Side-chain replacements in a minibinder against an LprI domain protein

The target is the lysozyme inhibitor LprI N-terminal domain-containing protein from Hyphomicrobiales.

Target sequence: MMRLKLAALALVAMAIATQADAASFDCSKARMPDEKAVCGHPGLSELDTQMAALWYSYKRFPFLMGANGVRWDDAHRFLADRRQCGANVACLRRVYQARISALKAGIRWGMQNYTRQ

Starting binder sequence: SVEEVKKELEKLKKEAREIGKKYGKPEEVEAILSLADAFLEDNIGSVSAAQLKRALEINLEVVINQ

Backbone model:
Amino acid sequence: MMRLKLAALALVAMAIATQADAASFDCSKARMPDEKAVCGHPGLSELDTQMAALWYSYKRFPFLMGANGVRWDDAHRFLADRRQCGANVACLRRVYQARISALKAGIRWGMQNYTRQ
Amino acid sequence: SVEEVKKELEKLKKEAREIGKKYGKPEEVEAILSLADAFLEDNIGSVSAAQLKRALEINLEVVINQ
């Protein structure tokens, strides 16, 4: 097996939640209370997996100008909102569920208004 | 292996297209399948077939449940 495949597989496994705990970040490097809670609660880890898969698709739409800026501002706002929850599971669930709903709406809007090149 | 992942992707695409026809959303399904191709290219050699299938299912739900 090629060295590149092994290294890339380990990195992708940390970025895509095929490990127990999270898809959007490396749980072995989780330091903040919100990150630890997501990694430690299977329900939250599953929401993170859903969010990451949707974000990957949403971020690839060829939005220009203001729409691109809003998309990235919304991603940063989510991280701030999650951080404010600390380890509160109900808060984290609510923030993740709202983010997932927004990402789904964003993808639908992107498909209605853009074609992938 | 990369070949196994590519083979599984083609099987998943066939299944997704049939679902798109069933729900009257073939163009939307093609858009999602194009993102799956991009995902594989960006992560070639590092994504498992299971990871790809899960990500595709999550995104196809968006199309089907409009």

All structures and binding effects described here come from computation rather than measurement.

The first step makes I32E/A38K/V47L/I58M in the binder. Originally, Ile32 rests on target Met111, Ala38 on target Arg60, and Ile58 on target Gln50, Ala53 and Leu54, while Val47 has no steady contact. Following these replacements, the predicted complex is far less stable, with no reliable pose. Charges at nonpolar contact positions may contribute, but no replacement is isolated. The starting design remains the current lead.

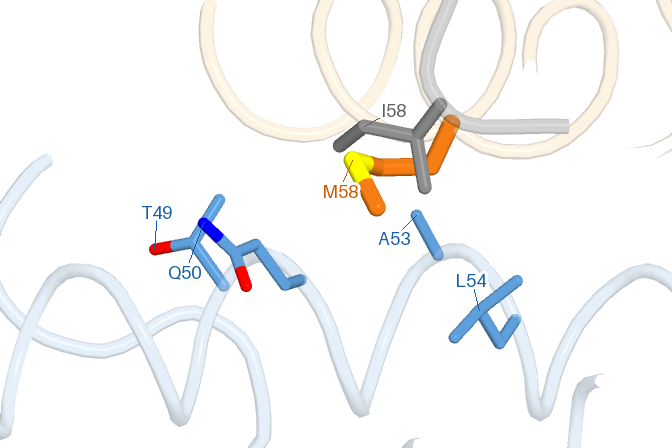
I58M beside target Gln50, Ala53 and Leu54, with the old side chain gray, the new one orange and target residues blue. Throughout, dashed lines are the polar contacts of just the one model drawn; the text goes by what most predictions agree on, which may be fewer bonds.

The next step is A31G/D42E/N43H/E61D. Binder Asp42 forms a hydrogen bond with target Tyr56 and a salt bridge with target Arg60; Ala31, Asn43 and Glu61 only graze target Met111, Tyr56 and Lys104, respectively. Our model estimates that binding hardly changes, so the lead stays. The pose shifts, but Glu42 keeps both interactions, probably because it retains the carboxylate.

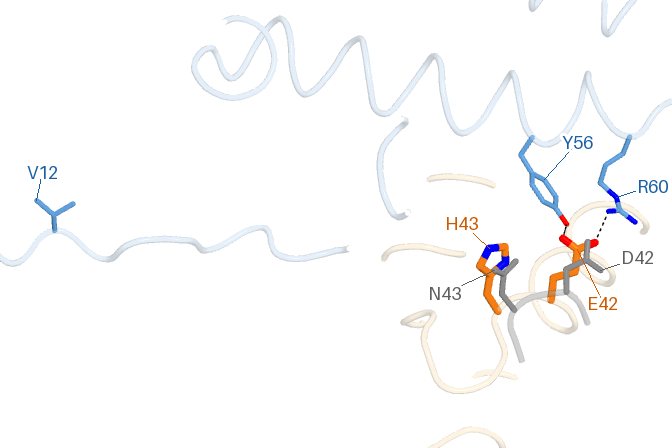
D42E/N43H near target Tyr56 and Arg60.

Q51E alters a glutamine in the binder's third helix that lies against target Ile16. If it is introduced, binding is expected to stay about the same, and it is not retained. In the shifted pose Glu51 has no steady partner, suggesting that the Ile16 contact is dispensable.

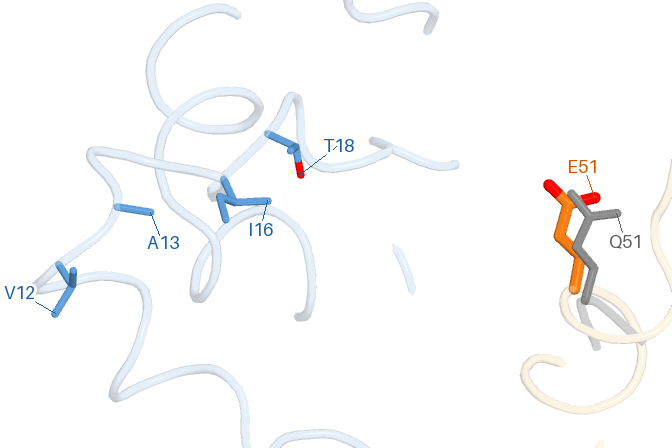
Q51E near target Val12, Ala13 and Ile16.

D42L removes the carboxylate in the binder's second helix that engages target Tyr56 and Arg60. Following this replacement, the modelled complex is much less stable and cannot be placed with confidence. Leucine's side chain offers neither hydrogen bonding nor charge, which probably explains why it fails where glutamate is tolerated.

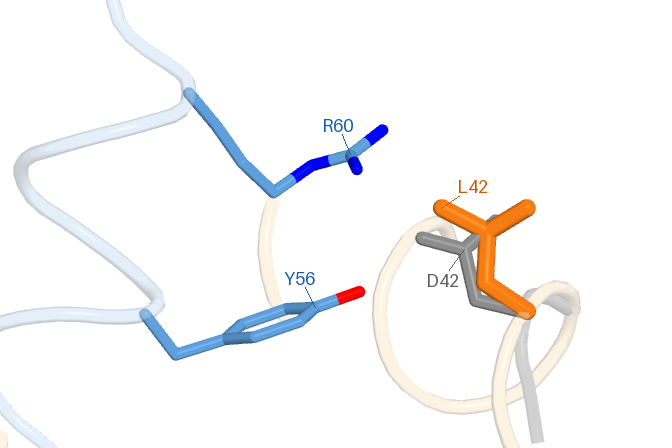
D42L laid onto the lead's pose, beside target Tyr56 and Arg60.

I32W/D42L/S48T/I58L combines that replacement with changes at binder Ile32, which meets target Met111, Ile58, which meets target Gln50, Ala53 and Leu54, and Ser48, a loop residue without a steady partner. Our model estimates greatly diminished binding and finds no dependable pose. D42L could account for this alone, so little is learned about the others.

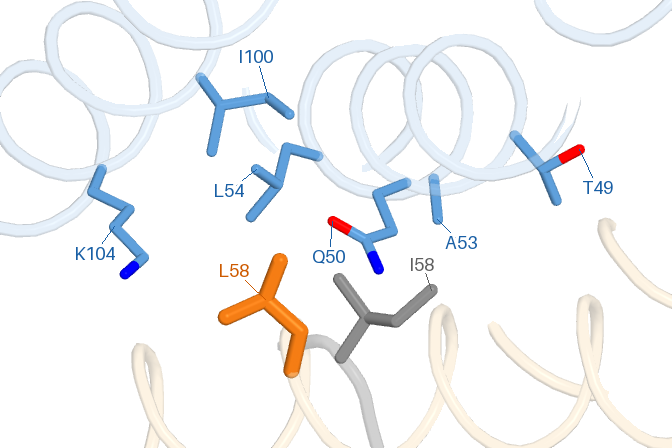
I58L among target Gln50, Ala53, Leu54 and Lys104.

S46T adds a methyl group to a binder loop serine that makes no lasting target contact. With it, binding is predicted to remain much the same, and the lead is unchanged. The pose moves, but Thr46 is likewise unengaged, which may explain the tolerance.

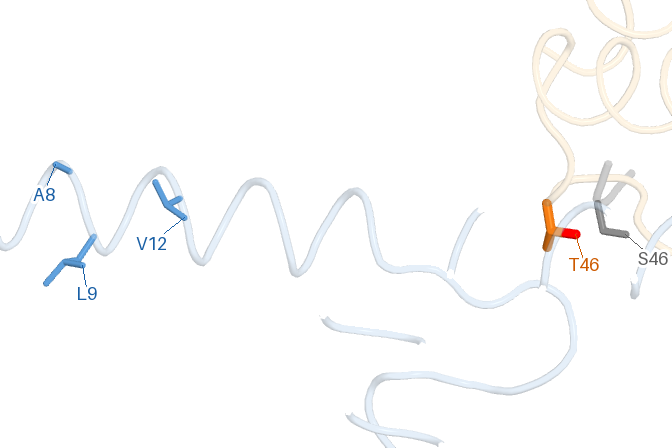
S46T with target Ala8, Leu9 and Val12.

The following step is L35Q/N43E/G45Y/N59L. Binder Leu35 lies on target Ser57, Asn43 brushes target Tyr56, Gly45 has no steady partner, and Asn59 hydrogen-bonds to the target's Ser57 and Ala53 backbone. Afterwards, the computed complex is far less stable, with no trustworthy pose. Losing the Asn59 amide is a plausible cause, though the effects cannot be separated.

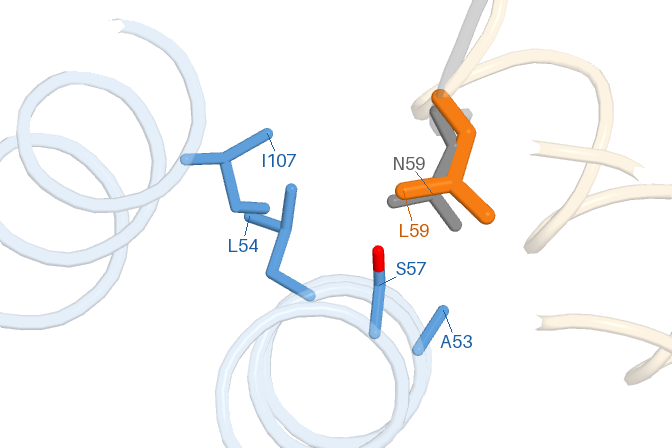
N59L beside target Ala53, Leu54 and Ser57.

Q51L returns to the binder glutamine next to target Ile16. Our model estimates that it sharply diminishes binding, leaving no reliable pose. Since glutamate is tolerated, the position may prefer a polar side chain, but the contacts do not explain so large a loss.

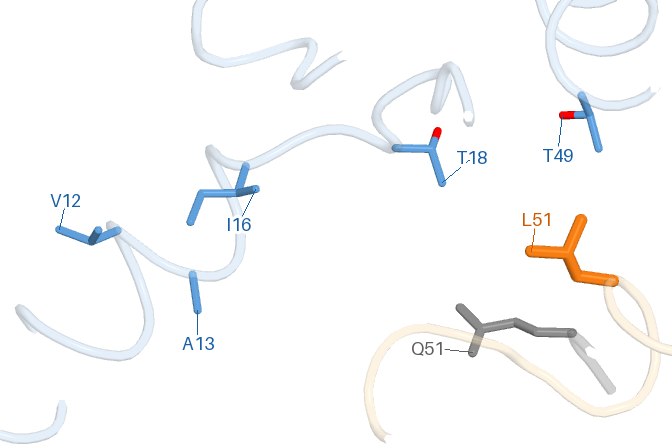
Q51L near target Ile16, Thr18 and Thr49.

I58L, now alone, changes the binder isoleucine seated against target Gln50, Ala53 and Leu54. If it is introduced, binding is predicted to weaken greatly, and the binder's placement becomes uncertain. Leucine matches isoleucine in size and nonpolar character, so this patch of target helix probably selects for where the side chain branches.

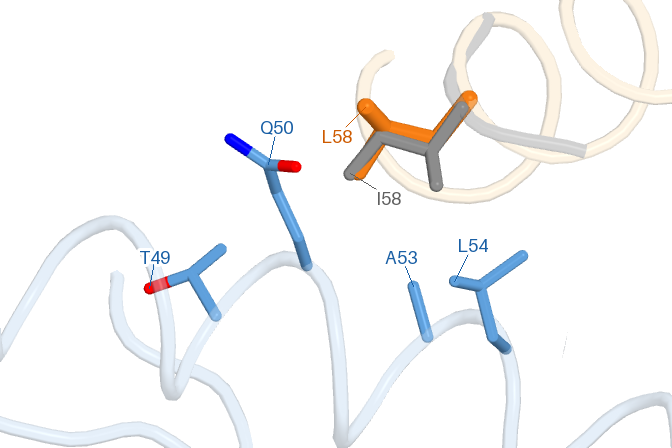
I58L laid onto the lead's pose, with target Gln50, Ala53 and Leu54.

S46N puts an amide in place of the binder's unengaged loop serine. Following this replacement, the predicted complex is about equally stable, and the starting design is still the lead. Despite a shift in pose, Asn46 finds no steady partner, again suggesting that this position contributes little.

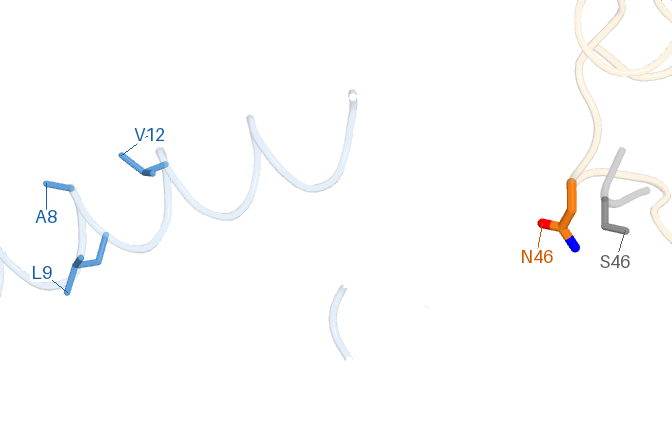
S46N with target Ala8, Leu9 and Val12.

In S34A/L35Y/A38R/Q66E, the original binder residues Leu35, Ala38 and Gln66 touch target Ser57, Arg60 and Arg108, respectively, while Ser34 has no regular contact. Our model estimates much poorer binding and gives no credible pose. Arg38 might crowd and repel target Arg60, but it is not tested separately.

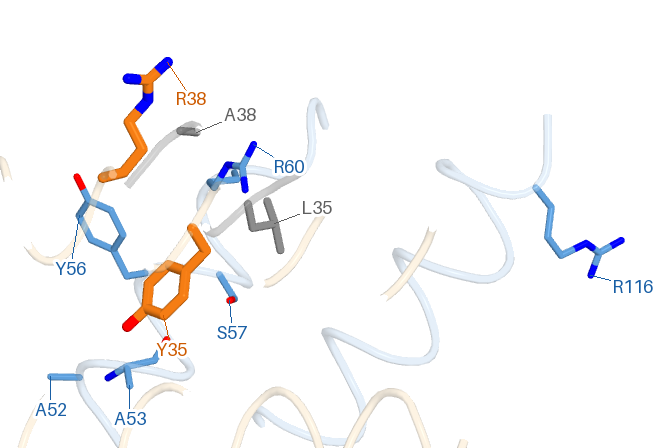
L35Y/A38R near target Tyr56, Ser57 and Arg60.

L35F places an aromatic ring in the binder's second helix, where leucine rests on target Ser57. With this replacement, binding is expected to improve, and the variant becomes the current lead. The pose adjusts, and Phe35 reaches target Arg60 and Phe61 as well as Ser57. The broader ring probably covers surface that leucine cannot. Tyrosine appears here only alongside other changes, so its hydroxyl cannot be blamed for the preceding result.

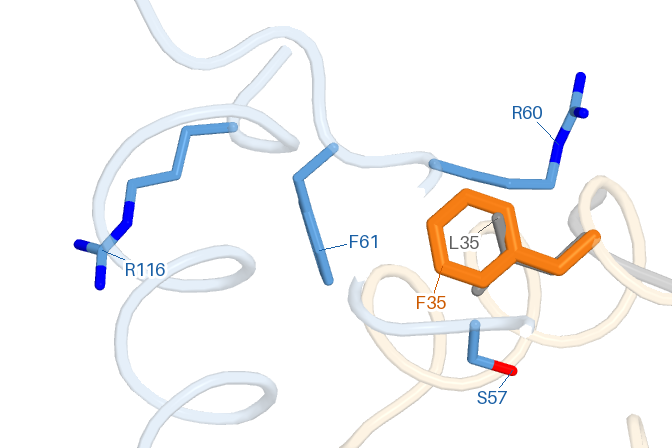
L35F beside target Ser57, Arg60 and Phe61.

V62F enlarges a valine in the binder's third helix that nestles against target Lys104, Ile107 and Arg108, with a backbone hydrogen bond to Arg108. Following this replacement, the modelled complex is far less stable than the lead. Phe62 keeps Lys104 and Ile107 but loses Arg108, and binder Ile32 leaves target Met111. New packing of binder Ala55 on target Ala53 and a hydrogen bond from binder Gln66 to Arg108 do not compensate. The ring seems too bulky, displacing the binder.

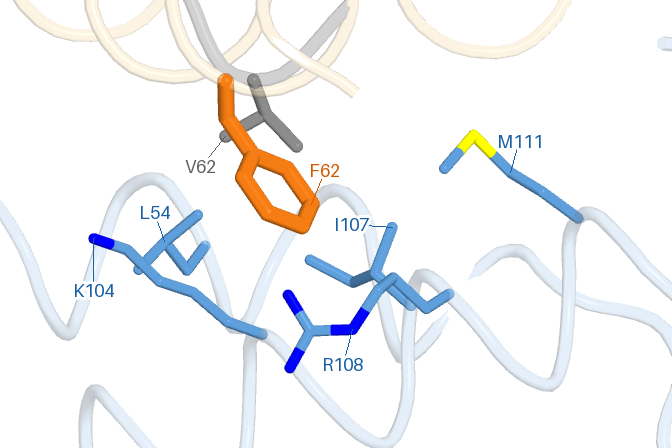
V62F with the old binder laid onto the new pose, near target Lys104, Ile107 and Arg108.

A31I enlarges a second-helix alanine that, in the current lead, touches target Met111 and Thr115. Our model estimates that it boosts binding, and it joins L35F in the lead. After a shift in pose, Ile31 keeps both partners and adds target Phe61, probably filling nonpolar space that alanine leaves open.

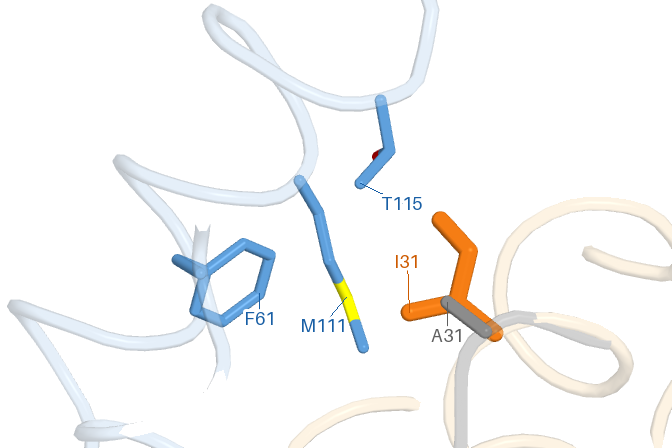
A31I among target Phe61, Met111 and Thr115.

The next step is K22E/L40F/A55F/E61D. Binder Ala55 only skims target Ala53, and Lys22, Leu40 and Glu61 have no steady target contact in the lead. If these replacements are introduced, binding is predicted to improve, and all four are carried forward. Phe55 lies against target Ala53 and Tyr56, Asp61 forms a salt bridge with target Lys104, and Glu22 and Phe40 remain unengaged. As the pose shifts, binder Ala38 gains packing and Phe39 a backbone hydrogen bond with Tyr56, while Asp42 loses its salt bridge to target Arg60. Phe55 and Asp61 are plausible contributors, but neither is isolated.

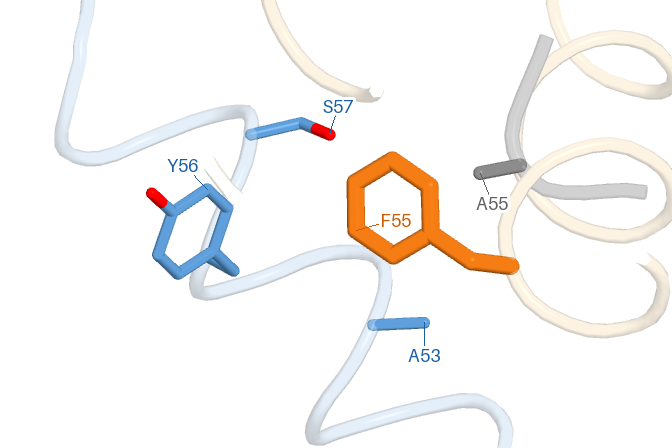
A55F beside target Ala53, Tyr56 and Ser57.

E22A trims the new glutamate in the binder's first helix, which has no steady target partner. Following this replacement, the computed complex is about as stable as before, so the lead keeps Glu22. The pose shifts and Ala22 is equally uninvolved, suggesting that this charge matters little.

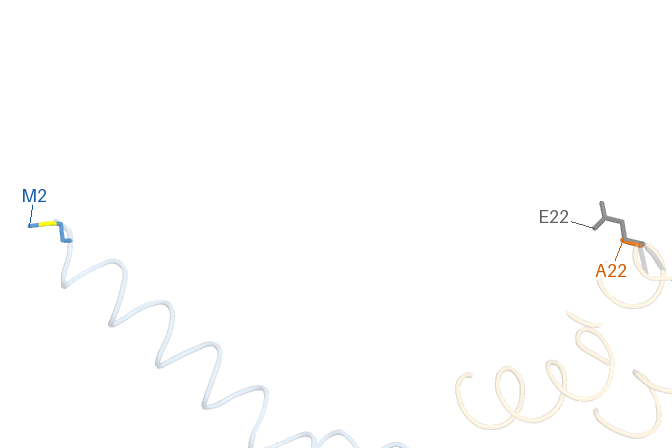
E22A with target Met2.

The best design overall carries K22E/A31I/L35F/L40F/A55F/E61D. It is predicted to bind far better than the starting design, with a confidently modelled interface.

Final binder sequence: SVEEVKKELEKLKKEAREIGKEYGKPEEVEIILSFADAFFEDNIGSVSAAQLKRFLEINLDVVINQ

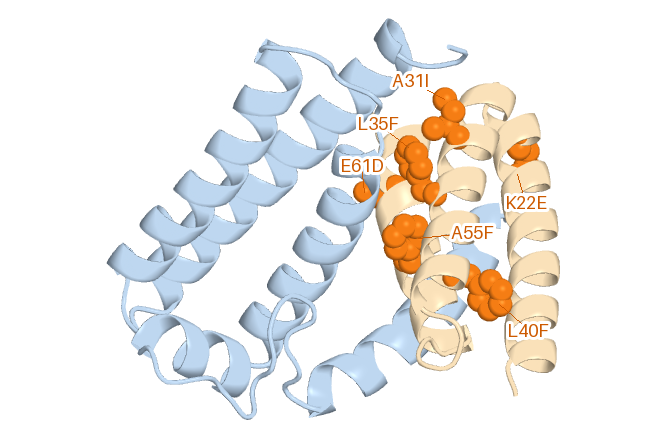
The final complex, with the target pale blue, the binder pale orange and side chains that differ from the start as orange spheres.

The predictions favor a binder whose second and third helices cover this mostly helical target surface with well-fitted nonpolar side chains. Added bulk suits binder positions 31 and 35, where isoleucine and phenylalanine reach target Phe61. Phe55 against target Ala53 and Tyr56, and Asp61 opposite target Lys104, are favored as part of a group. At binder positions 58 and 62, the beta-branched isoleucine and valine are best kept.

Polar contacts complete the modelled interface: a carboxylate at binder position 42 for target Tyr56, binder Asn59 for target Ala53 and Ser57, and binder Arg54 for target Glu46, although Asn59 is never varied alone and Arg54 is never varied. The predictions disfavor leucine at binder positions 42, 51 and 58 and phenylalanine at 62. With less certainty, they also argue against a long, positively charged side chain at binder position 38, facing target Arg60.